# Editing an antibody interface on an N-acetyltransferase

One lysine stands out at this site: it sits on a strand of the target, with both an acidic and a basic side chain of the antibody close by. The target is an N-acetyltransferase from the FCB group of bacteria, possibly just one domain of it, and the binder is an antibody Fv made of VH and VL. Nothing here has been measured, and every structure and effect on binding is a model's prediction.

Target sequence: MVNHDIKLSEQDHKGRAYLEIDGQTRAEMTYSLAGSKLLIIDHTEVDESLQGQGVGRKLLDKVIELVRERKLKVLPLCPYAKAQFEKDENIQDVLRGK

Starting antibody: VH: QVQLTESGPGLVAPSQSLSITCTVSGFSVSSYELHWVRQPPGKGLEWLVVISSNGQKHYNSALKSRLSISKDNSKSQVFLKMNSLQTDDTAMYYCARNKSMEYWGQGTTLTVSS VL: DIELTQSPATLSVTPGDSVSLSCRASQSVDVLLHWYQQKSHESPRLLIKYILLLESGIPSRFSGSGSGTDFTLSINSVETEDFGMYFCQQHEGSPWTFGGGTKLEIK

Predicted starting complex, target first:
């Protein structure tokens, strides 16, 4: 597995954490910024060739870094993110309503 | 370009079954959920059913006994079947992507008439 | 089912007027409330998601506000292309329901 940095891109109220290989997005997690305090994770996609390598969690961790830096709360609507928050108590502090 | 295109029989007799297809391009049906929504002529929108990215299904309980949904990832298609059609099932039928329905097909008209 | 009640049913305005369309939910839908525009003979088009977030390509004269059960779509200085139907939709609780719509028409 080749190590690649997860990048962030944000325009207006929408953003994504993504993995780019050879100029092509191979994995991404998209979010929406609702007001000044809420980040909504709405989609995760990982190319089949990258599945099983922990890329989805790397995307989530990058989004959580952003959330903590900006002091936001998270509403995880996408199934992958929701499942990660449900099983990992160490990141549940950023969930909306906590 | 994200596109959704519905296709169906147009006219069906009462008591028969509807089968309609949503063909998508620009995204994978294995990565997004697809919804069916209908709109009777001159009326509002009614959500019918969703199939999630992993194949899980969730139905409008009022219609659950008559609906089934399936998909074929390799053909980029989602299928809706509705049994026991009556004239009040006459409507435009749409497929749409995700719960926020950011993309809609153009719709396919179903008329249920003798 | 979560009922969404839209009012008024019809709103007749002159281009240039500013308007507000109401959507009220029978129980809280949290932030999971979206607004759609539907012009005659067209598919619905997402305008605003999560109460207040404008979709790409939607003019800034559209805005959304509200919380929980009481939501508003506002159009500042209506243009001729804005006439049509407007629907709210929730996905907090199944079945995912739409409001009955508000028709925005030329006076």
């Amino acid at each position: 597995m080749v190590n690649h940095d997860i990048k962030l891109s944000e325009q207006d109220h929408k953003g994504r954490a993504y993995l780019e290989i050879d100029g092509q997005t191979r994995a991404e997690m998209t979010y929406s910024l609702a007001g000044s305090k809420l980040l909504i994770i709405d989609h995760t996609e990982v190319d089949e060739s990258l599945q099983g390598q922990g890329v989805g969690r790397k995307l989530l961790d990058k989004v959580i870094e952003l959330v903590r830096e900006r002091k936001l709360k998270v509403l995880p609507l996408c199934p992958y993110a929701k499942a990660q928050f449900e099983k990992d108590e160490n990141i549940q502090d950023v969930l909306r309503g906590k | 370009q994200v596109q959704l295109t519905e296709s169906g029989p147009g006219l069906v007799a009462p008591s028969q079954s509807l089968s309609i297809t949503c063909t998508v391009s620009g995204f994978s049906v294995s990565s997004y959920e697809l919804h069916w929504v209908r709109q009777p002529p001159g009326k509002g929108l009614e959500w019918l059913v969703v199939i999630s990215s992993n194949g899980q299904k969730h139905y409008n309980s009022a219609l659950k006994s008559r609906l089934s949904i399936s998909k074929d990832n390799s053909k980029s298609q989602v299928f809706l079947k509705m049994n026991s059609l009556q004239t009040d099932d006459t409507a435009m039928y749409y497929c749409a992507r995700n719960k926020s329905m950011e993309y809609w097909g153009q719709g396919t008209t179903l008329t249920v008439s003798s | 089912d979560i009922e969404l009640t839209q009012s008024p049913a019809t709103l007749s305005v002159t281009p240039g007027d500013s308007v507000s369309l109401s959507c009220r939910a029978s129980q809280s839908v949290d932030v999971l409330l979206h607004w759609y525009q539907q012009k005659s003979h067209e598919s619905p088009r997402l305008l605003i998601k999560y109460i207040l977030l404008l979709e790409s390509g939607i003019p800034s004269r559209f805005s959304g506000s509200g919380s929980g059960t009481d939501f508003t779509l506002s159009i500042n200085s209506v243009e001729t292309e804005d006439f049509g139907m407007y629907f709210c939709q929730q996905h907090e609780g199944s079945p995912w329901t739409f409001g009955g719509g508000t028709k925005l028409e030329i006076k």

Numbering runs sequentially along each chain, with no antibody scheme. Binder residues are marked VH or VL, and all others belong to the target.

That lysine, the target's Lys14, forms a salt bridge with VL Glu55 and lies near VL Lys49. VL Val31, Leu32 and Tyr50 cover a hydrophobic patch of target Leu38, Ile40 and Leu77, while VH CDR1 meets His43 and Glu45. Each mutant is compared with the reference, the best design so far.

## VL CDR2 and the target's strands

If we introduce VL Tyr50→Trp, the model predicts looser binding. The tyrosine rests against target Ser32, Ile40 and Leu77, whereas the tryptophan mutant cannot be placed with confidence. The larger double ring may not fit the space, so we keep the starting design.

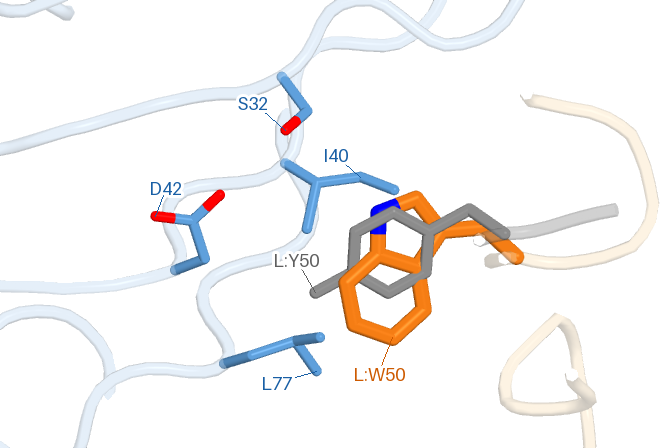
VL Tyr50→Trp beside target Ser32, Ile40, Asp42 and Leu77, with the old side chain gray, the new one orange and target residues blue. The close-ups each come from a single predicted structure, whose polar contacts are dashed; a bond that most other predictions lack is treated as absent in the text.

Following VL Glu55→Trp, the target is expected to be bound worse than by the reference. Tryptophan has no negative charge to continue the salt bridge with Lys14, and no reliable pose emerges. Losing the acid may also expose the repulsion between Lys14 and VL Lys49.

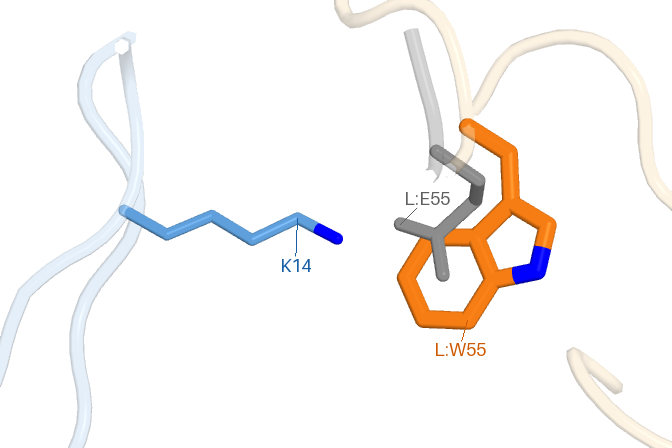
VL Glu55→Trp next to target Lys14.

With VH Tyr32→Asp, VL Leu52→Phe and VL Glu55→Phe included, the binder is predicted to underperform the reference. In the reference, VH Tyr32 stacks against and hydrogen-bonds to target His43, VL Leu52 grazes Gly35, and VL Glu55 pairs with Lys14. The mutant's placement is uncertain and no single edit can be blamed, although the salt bridge is again given up.

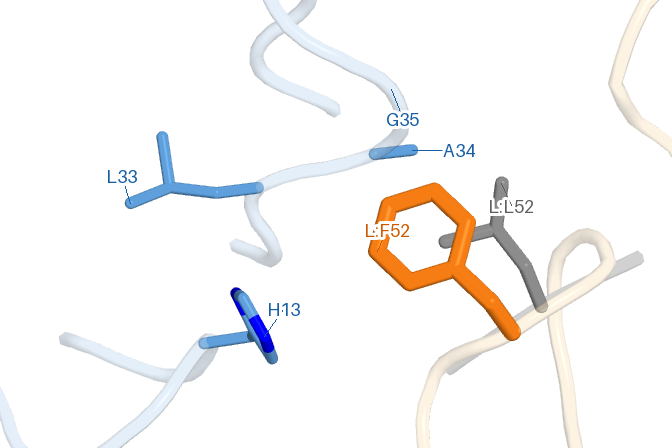
VL Leu52→Phe near target His13, Leu33, Ala34 and Gly35.

Following VL Glu55→Tyr, the modelled complex shows impaired binding. Tyrosine offers a hydroxyl but no charge for Lys14, and the pose is again unresolved. Every aromatic tried here accompanies a loss, suggesting that the position needs the acid, has little room for a ring, or both.

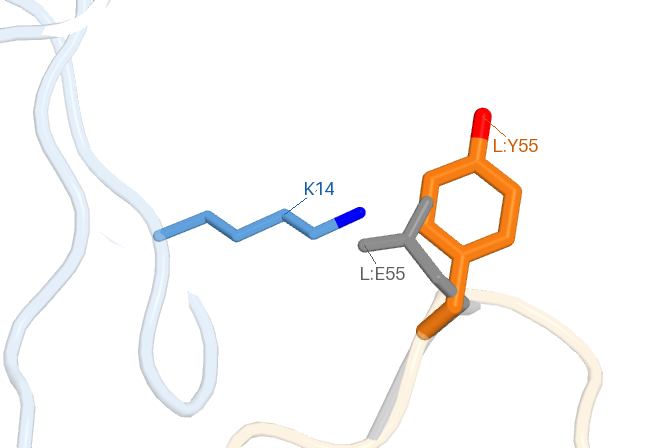
VL Glu55→Tyr by target Lys14, with the mutant laid onto the earlier design's pose.

## The CDR1 loops and their neighbours

Next is VH Ser31→Phe, and the computed verdict is a gain. Serine touches only target Glu45. Phenylalanine retains that contact, extends across Thr25, Arg26, Ala27 and Glu28, and makes a backbone hydrogen bond to His43. Even polar residues offer nonpolar carbon for a ring to cover, which plausibly explains the benefit. This mutant becomes the reference.

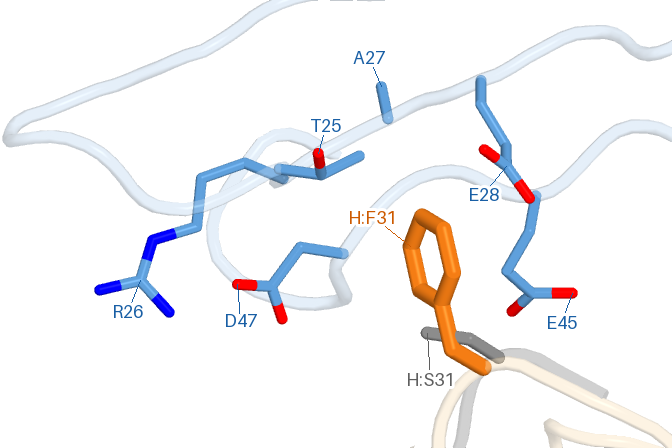
VH Ser31→Phe with target Thr25, Arg26, Ala27, Glu28, Glu45 and Asp47, the old binder laid onto the new pose.

Honestly, the VH Tyr32→Arg mutant looks like a wash in the prediction. In the current reference, the tyrosine hydrogen-bonds to target Glu28. Arginine instead lies against His43, hydrogen-bonds to it and forms a salt bridge with Glu45. One set of polar contacts seems to replace another of similar worth, and tyrosine stays.

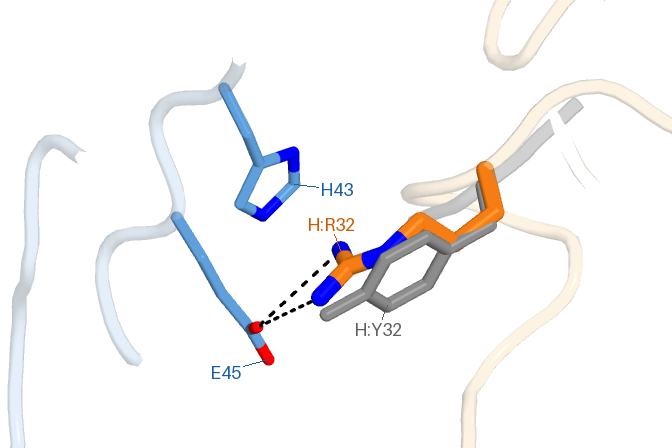
VH Tyr32→Arg with target His43 and Glu45, the old binder laid onto the new pose.

If we introduce VL Leu32→Tyr, what we see is much looser predicted binding. Leucine meets target Leu77, a natural pairing of aliphatic side chains. With tyrosine, the model finds no dependable arrangement. A long, rigid ring with a polar tip is probably hard to accommodate on this patch.

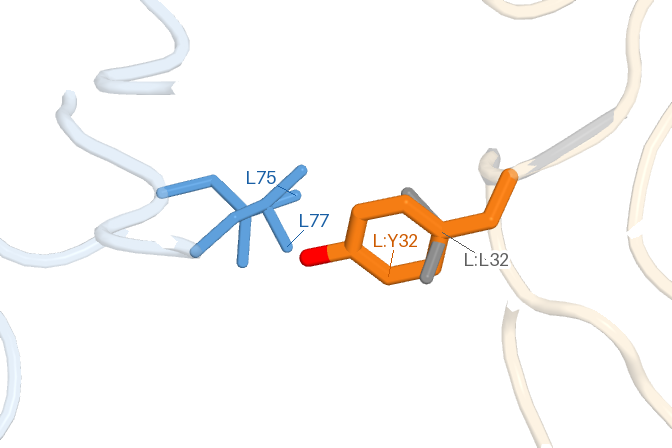
VL Leu32→Tyr near target Leu75 and Leu77, with the mutant laid onto the earlier design's pose.

Following VH Ser30→Lys, the target is expected to be bound about as well as by the reference. Serine only brushes target Glu45, while lysine reaches Glu48 on a helix and forms a salt bridge. The cost of shedding water and restraining a flexible side chain may offset the attraction in this design. The edit is not carried forward.

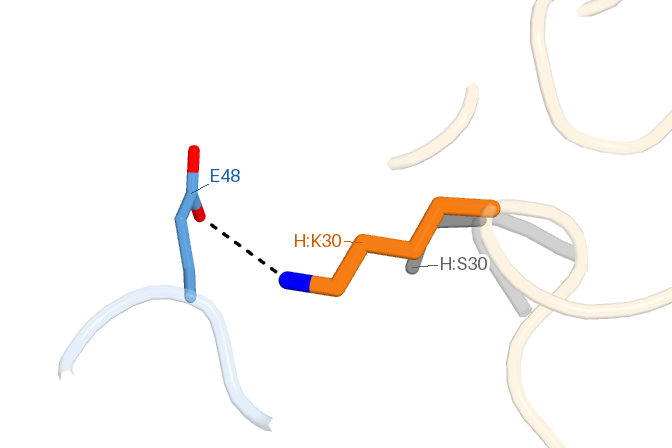
VH Ser30→Lys with target Glu48, the old binder laid onto the new pose.

With VH Ser53→Tyr and VL Tyr50→Phe included, the binder is predicted to fall far below the reference. VH Ser53 had donated a hydrogen bond to target Glu45, and VL Tyr50 had covered Ser32, Ile40 and Leu77. One edit adds bulk, the other removes a hydroxyl, and the resulting pose is too uncertain to tell which matters.

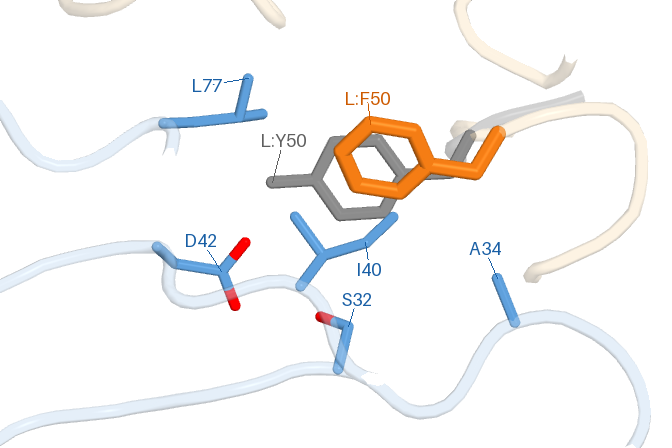
VL Tyr50→Phe among target Ser32, Ala34, Ile40, Asp42 and Leu77.

## VH CDR3 and the flanks of VL CDR2

Following VH Lys99→Val, VH Ser100→Thr and VL Leu52→Ala, the modelled complex shows greatly improved binding. The edited residues themselves touch little. VH position 99 goes from no stable contact to skimming target Asp42 and Leu77, VH position 100 makes none either way, and VL position 52 loses its faint contact with Ala34 and Gly35.

More happens elsewhere. VH Asn54 settles against target Pro79, VL Leu32 adds Leu75, and VL Ser56 hydrogen-bonds to Lys14, while VL Leu53 leaves target Leu33. The edits may let the antibody seat itself better, but none can be credited alone. All three enter the reference.

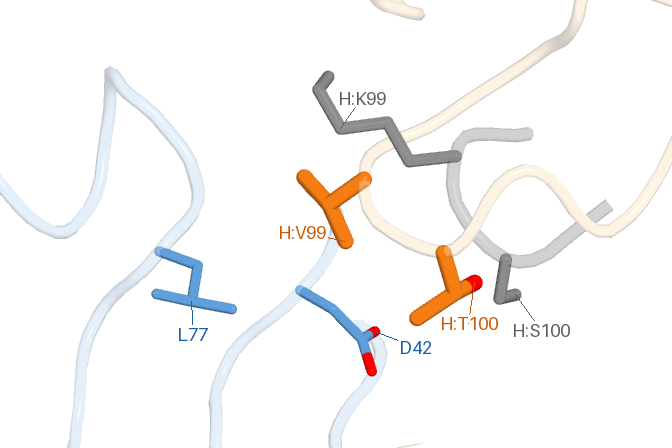
VH Lys99→Val and Ser100→Thr near target Asp42 and Leu77.

For VL Leu54→Arg, the computed verdict is neutral. Both residues hydrogen-bond to target His13 through the backbone, which probably explains why a very different side chain matters so little. Leucine is retained.

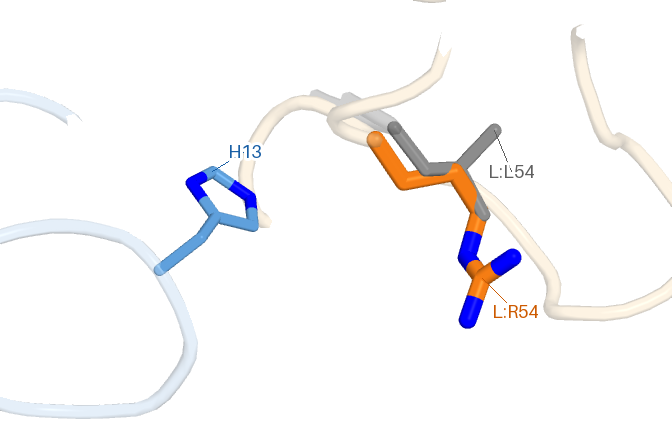
VL Leu54→Arg beside target His13.

## The VH loops and the target's helices

Honestly, the VH Ser52→Trp mutant looks like a step backward in the prediction. Serine has no lasting contact, whereas tryptophan lies against target Pro79. VH Tyr32 gains a hydrogen bond to Glu45 and VL Lys49 gains one to target Ser32, but VH Asn54 loses Pro79. Aromatic rings generally suit proline, yet here the newcomer may simply displace a useful neighbour. The reference is unchanged.

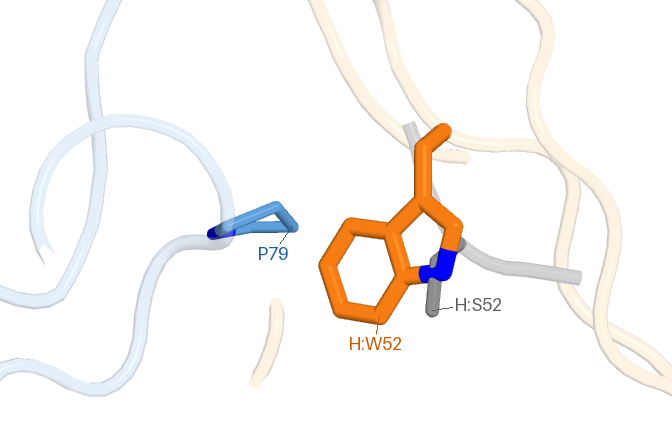
VH Ser52→Trp next to target Pro79.

If we introduce VH Ser52→Trp together with VL Leu33→Phe, the model predicts tighter binding. Tryptophan again meets target Pro79, this time without displacing VH Asn54. VL Val31 adds target Ile40, while VL Leu54 loses its backbone bond to His13.

Compared with the preceding mutant, only VL Phe33 is new, so it makes the difference when the tryptophan is present. Neither leucine nor phenylalanine holds a contact with the target there, which suggests an indirect effect, perhaps on the shape of VL CDR1. Both edits join the reference.

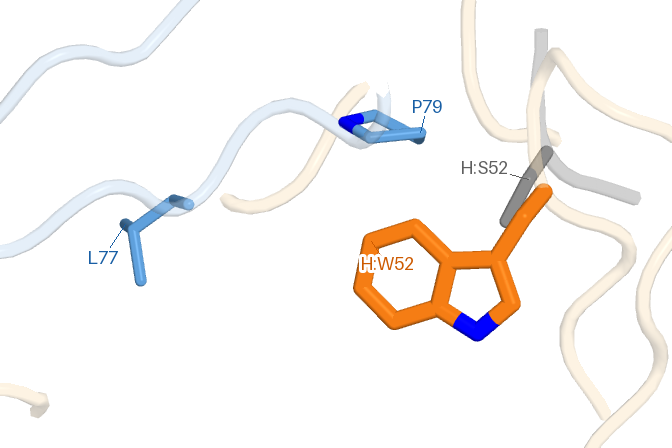
VH Ser52→Trp near target Leu77 and Pro79.

Following VH Trp52→Gly, the target is expected to be bound worse than by the reference. The contact with Pro79 vanishes along with the side chain, and glycine may also make the loop more flexible. Tryptophan appears useful in this setting, despite its poor showing alone, and it stays.

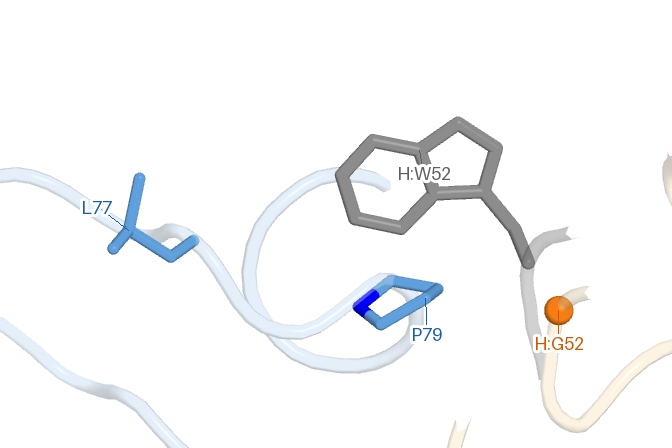
VH Trp52→Gly near target Leu77 and Pro79.

With VH Ser30→Lys included in the present design, the binder is predicted to outbind the reference. Serine now makes no consistent contact, and lysine again forms a salt bridge with target Glu48. The same pairing was neutral earlier, and the contacts do not explain the difference, though the intervening edits may position it better. This mutant becomes the reference.

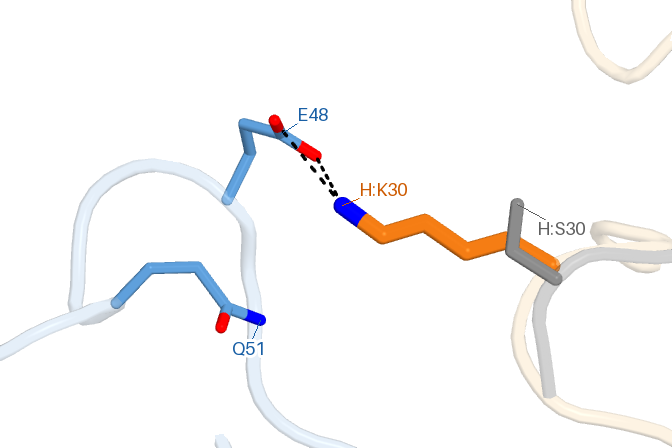
VH Ser30→Lys with target Glu48 and Gln51.

Following VH Ser53→Tyr, VL Lys49→Ile and VL Glu55→Trp, the modelled complex shows severely impaired binding. VH Tyr53 presses on target Pro79, which serine hardly reached. VL Ile49 removes the like charge near Lys14 and lightly touches target Ser32, but VL Trp55 forfeits the salt bridge and finds no replacement.

Three other contacts disappear: VH Asn54 with Pro79, VL Val31 with Ile40, and VL Ser56 with Lys14. The blame cannot be divided, although VL Glu55→Trp was already unfavorable alone. None of these edits is kept.

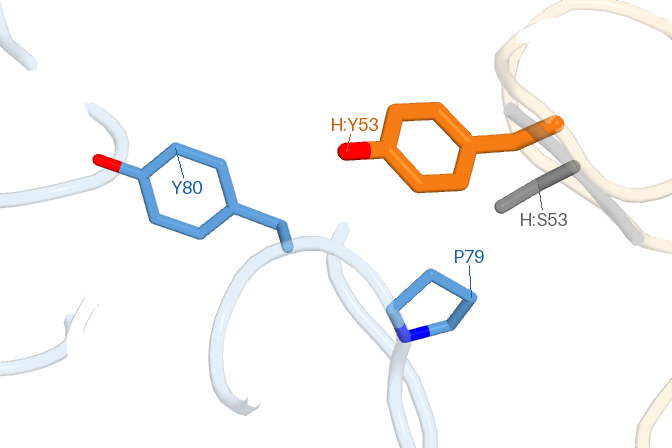
VH Ser53→Tyr near target Pro79 and Tyr80.

## What this target wants

The best design overall carries VH Lys30, Phe31, Trp52, Val99 and Thr100, with VL Phe33 and Ala52. It is predicted to bind far better than the starting antibody, and its interface is modelled with confidence.

Final antibody: VH: QVQLTESGPGLVAPSQSLSITCTVSGFSVKFYELHWVRQPPGKGLEWLVVIWSNGQKHYNSALKSRLSISKDNSKSQVFLKMNSLQTDDTAMYYCARNVTMEYWGQGTTLTVSS VL: DIELTQSPATLSVTPGDSVSLSCRASQSVDVLFHWYQQKSHESPRLLIKYIALLESGIPSRFSGSGSGTDFTLSINSVETEDFGMYFCQQHEGSPWTFGGGTKLEIK

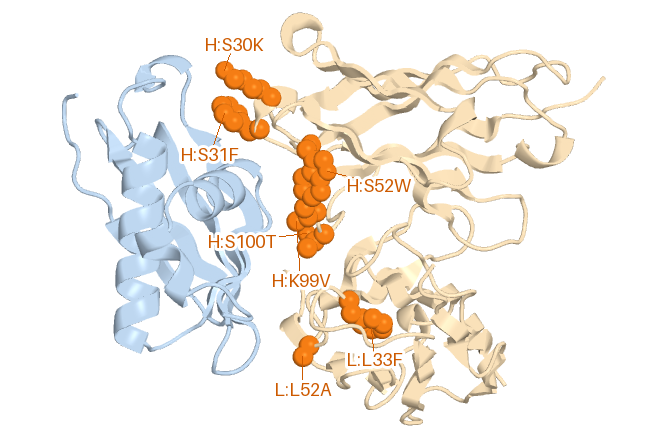
The final complex, with the target pale blue, the binder pale orange and side chains that differ from the start as orange spheres.

On VL, the predictions favor keeping Val31, Leu32 and Tyr50 over the target's hydrophobic Leu38, Ile40, Leu75 and Leu77. They also favor an acid at VL position 55 for Lys14, supported by a hydrogen bond from VL Ser56. VL Asp30 pairs with target Arg96 at both start and finish, though its contribution is untested.

On VH, they favor an aromatic at position 31, which ends up against target Glu45 and Val46, and a hydrogen-bonding side chain at position 32 for His43 and Glu45. Lysine at VH position 30 suits Glu48 in the later design. Target Pro79 is best covered by VH Trp52 and Asn54 together, with VL Phe33 present. VH Val99, VH Thr100 and VL Ala52 are supported only as a set.

The predictions argue against aromatics at VL position 55, tyrosine at VL position 32 and tryptophan at VL position 50. Tyrosine at VH position 53 is suspect, though never tried alone. An added contact is not enough by itself: the model favors those that leave neighbouring contacts largely intact.